A binder to this site on a VapC family toxin from Plasticicumulans sp. faces a mixed chemical problem. The surface is mostly helical and rich in leucine and alanine, which offer little side-chain chemistry beyond nonpolar contact, yet among them lie polar and charged groups that need either water or a partner. All structures here, and every verdict on whether a swap strengthens, weakens or maintains binding, come from computation rather than measurement.

The target sequence is: MIVVDAGALAAVLFLEAGYEPTLARIGEAPLCAPTLLPYELTNIRIVKERRQPSLAAALALQFDAFLRLDIDYVTPFQPEVAALARRYAVTAYDAAYLWLALTRSLPLVTIDSRLHTAWQQATAPHPS

The starting binder, a helical minibinder of 64 residues, is: MSEKEKKIRKIFEKAAEEILDRYGKKDPRLLRFLFKGDPEEAYEDLMEIVDRLVEEALKEEEEE

Here is the predicted structure of the unmutated complex.
Amino acid sequence: MIVVDAGALAAVLFLEAGYEPTLARIGEAPLCAPTLLPYELTNIRIVKERRQPSLAAALALQFDAFLRLDIDYVTPFQPEVAALARRYAVTAYDAAYLWLALTRSLPLVTIDSRLHTAWQQATAPHPS
Amino acid sequence: MSEKEKKIRKIFEKAAEEILDRYGKKDPRLLRFLFKGDPEEAYEDLMEIVDRLVEEALKEEEEE
Repeated sequence: MIVVDAGALAAVLFLEAGYEPTLARIGEAPLCAPTLLPYELTNIRIVKERRQPSLAAALALQFDAFLRLDIDYVTPFQPEVAALARRYAVTAYDAAYLWLALTRSLPLVTIDSRLHTAWQQATAPHPS
Repeated sequence: MSEKEKKIRKIFEKAAEEILDRYGKKDPRLLRFLFKGDPEEAYEDLMEIVDRLVEEALKEEEEE
């Protein structure tokens, strides 16, 4: 099981340029995400549709397929999300994903460089 | 089926065919993000989505 963020999922779902590495990282793993994810995907679809109205039908089909995916949604615990956001200087939205990955000890798949860096810092191995 | 419904359905059906073609040519592993079932049934699953989206589009036009 992996935690996937909205940017990574959108890249694969909507066939964004450069999706191939993200698809390889996801593989066939079951997906986990904070309850925030559907709102972010909704916004991404709407922005794409406004920029290219001719894609509206295709985006609607791809989005409906997303709604049918078996994603394990978890409600983030806000006090800990706030602490992570402050510690790693990321948004609360990014910290929700970080929180879930840390809490469940799951890999985090993201294309956001700040969230990826925060994940690496939070999980960095130490010399023993 | 009304002429209005036929026109709307054709738009979504054409989009669905284009999506299947793009996913199949790029990487079959992408099909997991379109369909829950067997890849051989991918067209049927996508047509269920088309049916629902046509219904939603007709409802929106009635509200105008």

The first mutant, L34N with R52K, is predicted to impair binding. In binder helix 2, N34 sits closer to target A65 than the leucine does, and in helix 3, K52 keeps the salt bridge to target D64. Elsewhere, binder K36 loses its salt bridge to target D70, and the backbone of binder D45 its hydrogen bond to target R68. A polar amide may suit this nonpolar spot poorly, but neither swap is isolated.

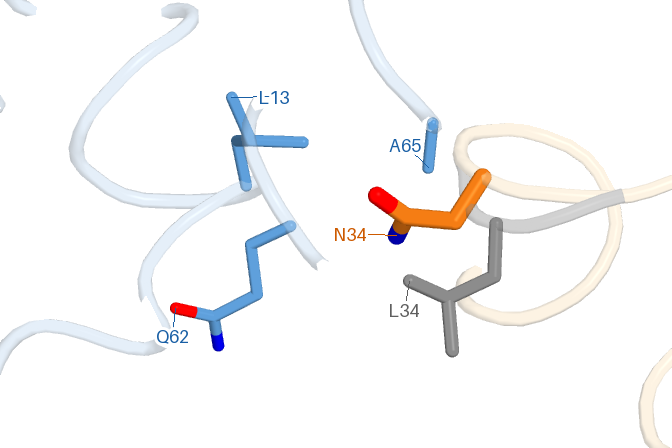
L34N near target L13, Q62 and A65, with the old side chain gray, the new one orange and target residues blue. Throughout, dashed lines are the polar contacts of just the one model drawn; a bond that most other predictions lack is treated as absent in the text.

Making L34D and R52Q instead is predicted to impair binding greatly, and the binder cannot be placed reliably. Plausibly, a carboxylate is costly beside target A65, while neutral glutamine cannot replace the salt bridge to target D64.

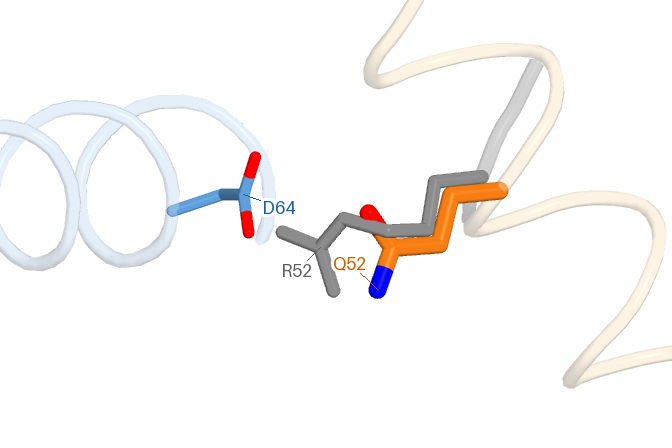
R52Q beside target D64, with the mutant laid onto the earlier design's pose.

Together, I11V, F12S, F33L and R52Y bring a large predicted impairment, with no dependable model of the complex. In the starting design, binder F12 rests on target A57, which I11 only grazes, and F33 lies among target L9, V12, L23 and I26. Shrinking these side chains probably sacrifices nonpolar contact, and R52Y also removes the charge facing target D64.

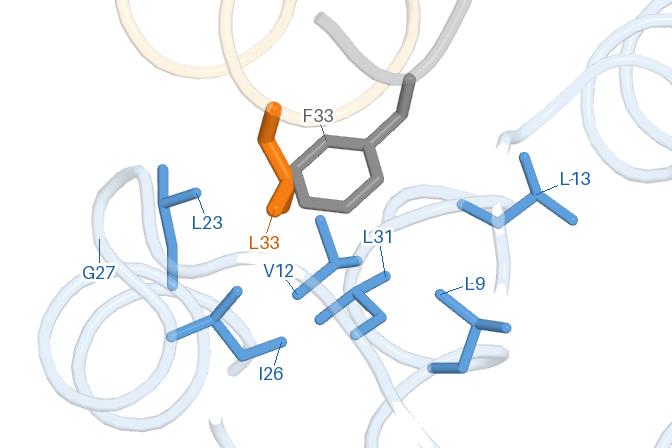
F33L, overlaid on the earlier pose, among target residues including L9, V12, L23 and I26.

The helix 1 pair F12L and A16F is predicted to impair binding severely, leaving the bound arrangement uncertain. Binder A16 originally just reaches target L61, and there may be no room for a ring, although losing the aromatic contact with target A57 could also matter. The starting design stands.

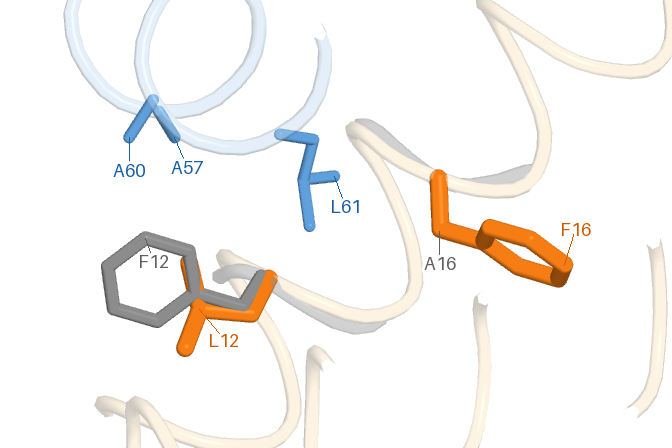
F12L and A16F near target A57, A60 and L61.

R22E alone is predicted to improve binding and becomes the best design so far. This helix 1 position lies against target L15 as either residue, and no new salt bridge explains the benefit of reversing its charge. Helix 2 may instead settle better: binder F33, L34 and F35 gain contacts with target L31, L13 and A65, respectively, while binder R32 lets go of target G27 and E28.

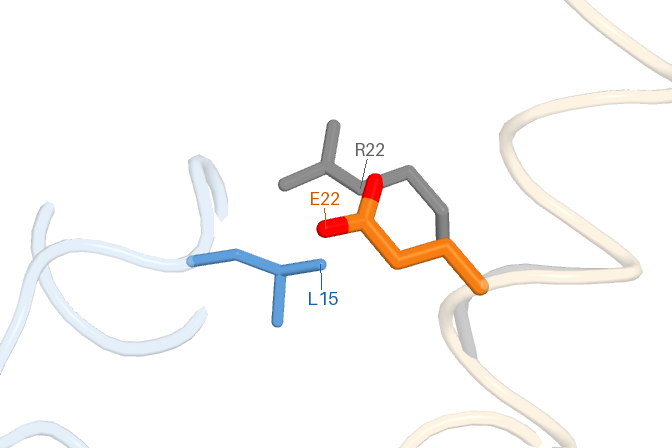
R22E beside target L15.

Adding I19M and R52K improves predicted binding, and both are carried forward. Binder M19 keeps the isoleucine's contact with target Q62 but not with A58 or L61, and binder A16 now meets that leucine. Binder K52 lies against target D64 while preserving the salt bridge. The contacts do not reveal which swap helps.

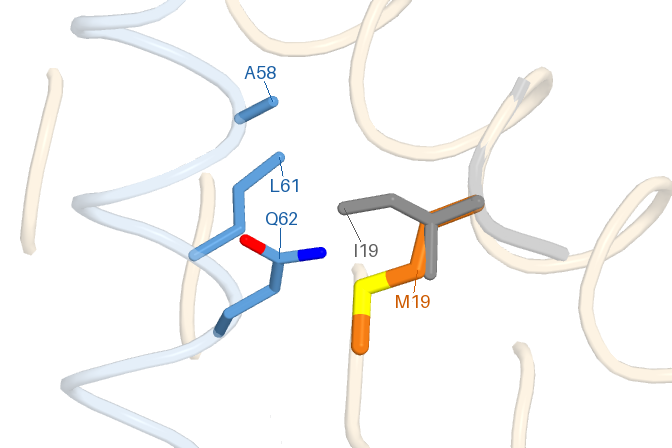
I19M near target A58, L61 and Q62.

The mutant combining M19L, Y23M, D45I and I49L is predicted to improve binding, so all four swaps stay. Binder L19 recovers target A58 and L61, while M23 remains on target L15 without the tyrosine's hydrogen bonds to target Q62 and the L13 backbone. In helix 3, I45 rests against target R68 in place of a salt bridge, and L49 keeps target D64 and R68 but leaves L61 and A65. Nonpolar contact seems, collectively, to outweigh the lost polar bonds.

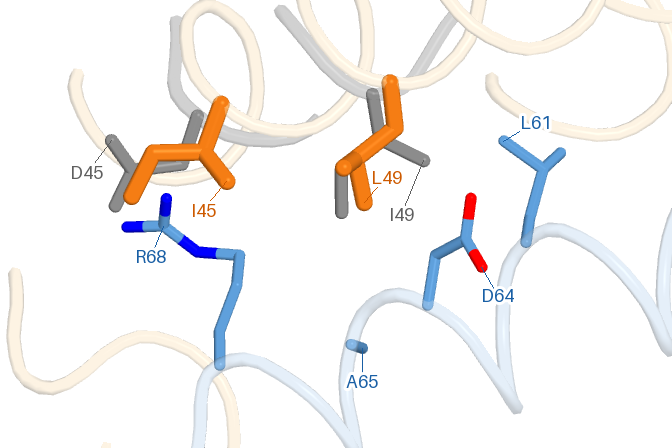
I49L and D45I near target L61, D64, A65 and R68.

With A16E and L30Y, predicted binding is greatly impaired. Binder L30 spans target L15, Y19 and L23, whereas Y30 turns to V12, L13 and L15 and hydrogen bonds to the L13 backbone. Binder E16, like the alanine, only brushes target L61. Either the redirected helix 2 contact or a charge beside that leucine could be responsible.

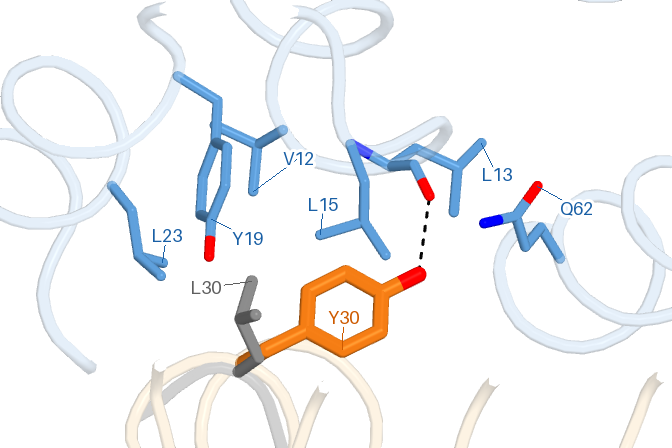
L30Y among target V12, L13, L15, Y19, L23 and Q62.

F12Y leaves predicted binding essentially unchanged and is not adopted. Either ring lies on target A57, so the hydroxyl appears to add little.

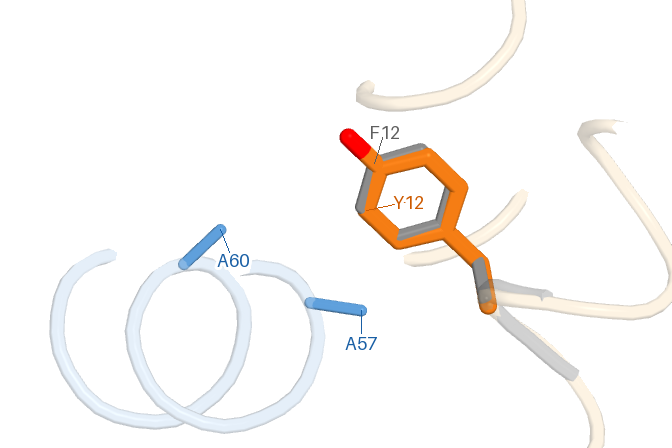
F12Y beside target A57 and A60.

D27E with L53V is predicted to impair binding sharply. In the binder's loop, E27 makes fuller contact with target L23 than the aspartate does, and in helix 3, V53 still meets target A60 and L61. Binder A15 loses target A58, but these modest shifts do not explain so large an effect.

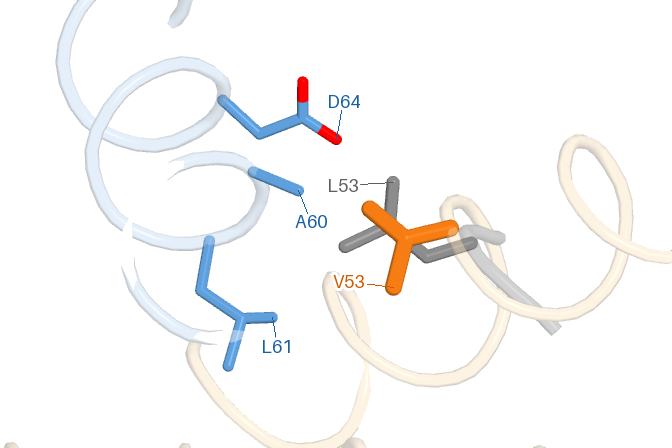
L53V near target A60, L61 and D64.

Pairing L30I with V50A is predicted to improve binding, giving a new best design so far. Binder I30 keeps target L15 and Y19 and releases L23, while position 50 stays at the fringe of target L61. The gain may be indirect, since binder D27 now hydrogen bonds to target Y19, and binder K26 and L34 reach target L15 and L69, respectively.

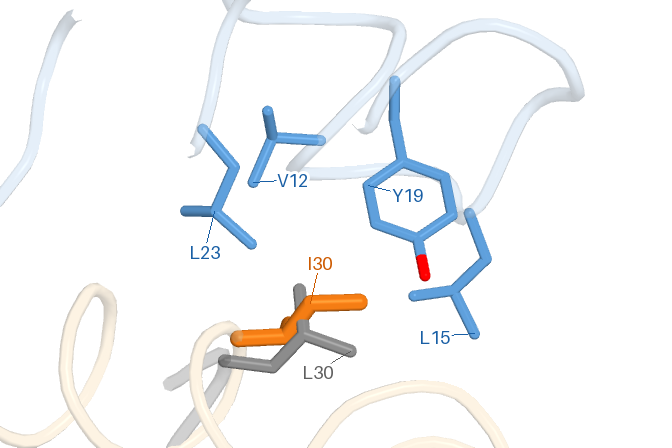
L30I near target V12, L15, Y19 and L23.

On this background, F12Y with K26L is predicted to impair binding. Binder Y12 stays on target A57, and L26, like the lysine, touches target L15 and Y19. The hydrogen bond from neighbouring binder D27 to target Y19 disappears, which may contribute.

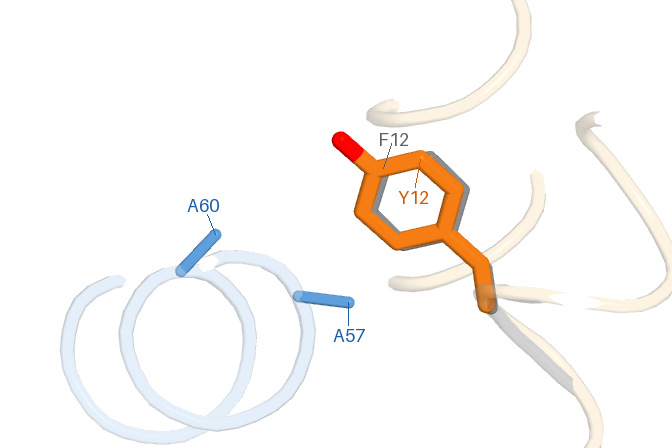
F12Y with target A57 and A60.

Combining K10E with F12Y has no clear effect on predicted binding, and neither is kept. Binder position 10 makes no lasting contact with the target with either charge, and the ring at 12 still covers target A57.

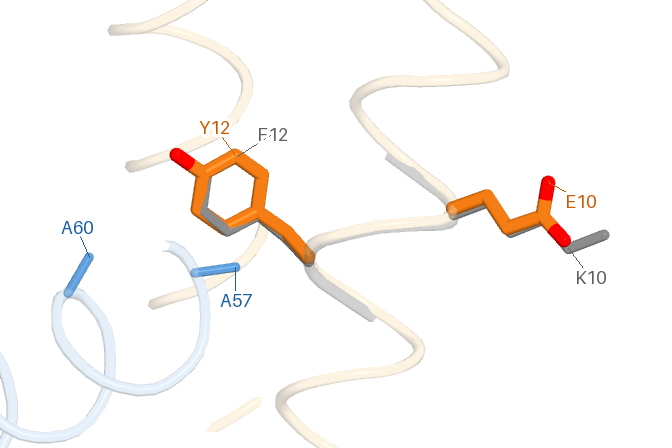
F12Y and K10E, shown with target A57 and A60.

F12Y alone, now on the design containing I30 and A50, is predicted to preserve binding and is left out. Contact with target A57 persists, suggesting that tyrosine by itself does not account for the impairment seen alongside K26L.

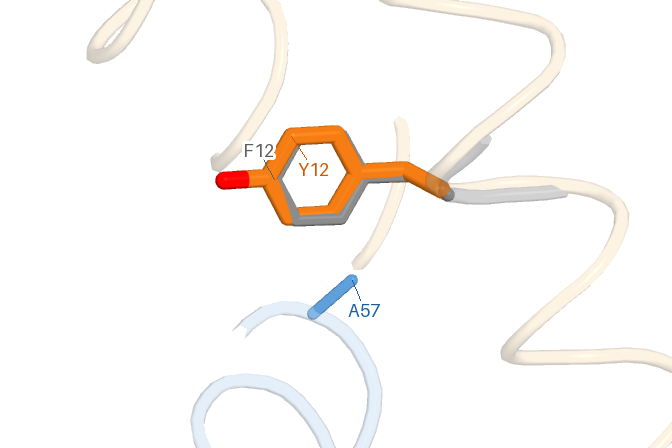
F12Y against target A57.

D21E with K26L leaves predicted binding about level, so the best design so far is unchanged. Neither acid at binder position 21 engages the target steadily, and L26 retains the lysine's contacts with target L15 and Y19. Leucine is thus tolerable here, and the earlier impairment may reflect its combination with Y12.

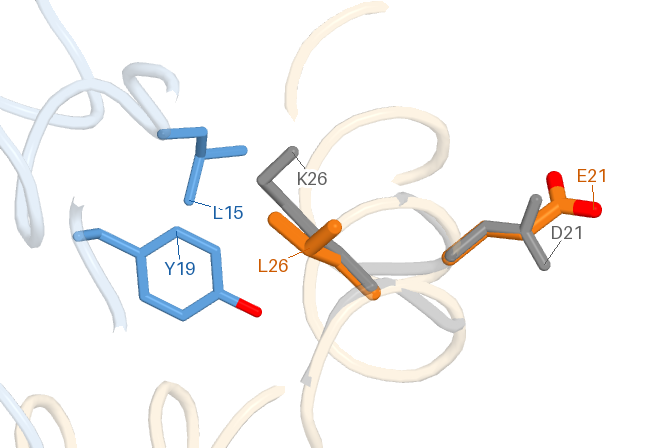
K26L and D21E, shown with target L15 and Y19.

A15V with I30F is predicted to impair binding heavily, and no trustworthy complex emerges. Before the swaps, binder A15 sits against target A57, and I30 against target L15 and Y19. Both swaps add bulk, so crowding is a reasonable inference at either place.

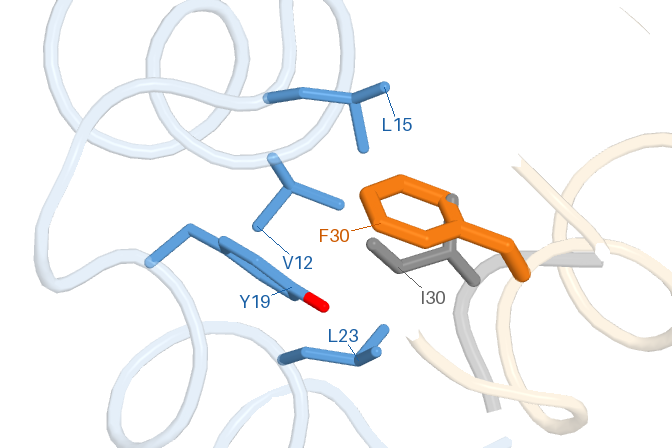
I30F near target V12, L15, Y19 and L23.

The best design overall carries I19L, R22E, Y23M, L30I, D45I, I49L, V50A and R52K. It is predicted to bind far better than the start, and its interface is modelled with confidence.

Its sequence is: MSEKEKKIRKIFEKAAEELLDEMGKKDPRILRFLFKGDPEEAYEILMELADKLVEEALKEEEEE

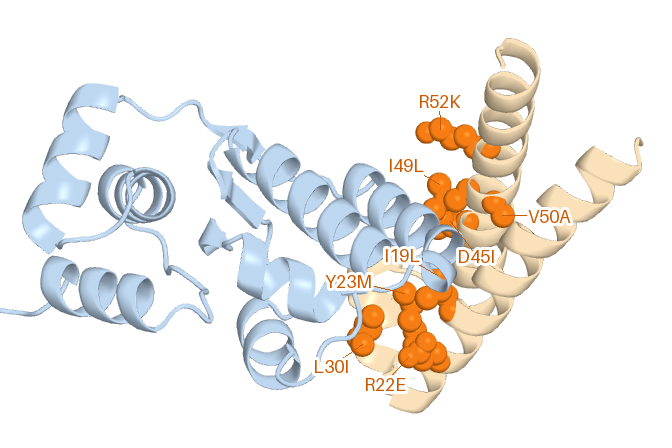
The final complex, with the target pale blue, the binder pale orange and side chains that differ from the start as orange spheres.

For this target, the predictions favor a largely nonpolar face spread over three binder helices. Helix 2 places F33 among target L9, V12, L23, I26, L31 and L69, supported by L34 on target L13 and L69, F35 on target A65, and an aliphatic I30 on target L15 and Y19. The adjoining loop supplies D27 for a hydrogen bond to target Y19. Helix 1 fares well with phenylalanine or tyrosine at 12 and alanine at 15 over target A57, leucine at 19 against target A58, L61 and Q62, and E22 and M23 beside target L15. Helix 3 lays I45 and L49 along target R68, and L53 on target A60 and L61. Only the glutamate at 22 is shown to improve predicted binding on its own.

The predictions disfavor mutants with aromatic rings at binder position 30, larger residues at 15 or 16, polar residues at 34, smaller ones at 12, 33 or 53, or a longer acid at 27. Each of those swaps appears only in company with others, so they mark risks whose individual costs remain unresolved.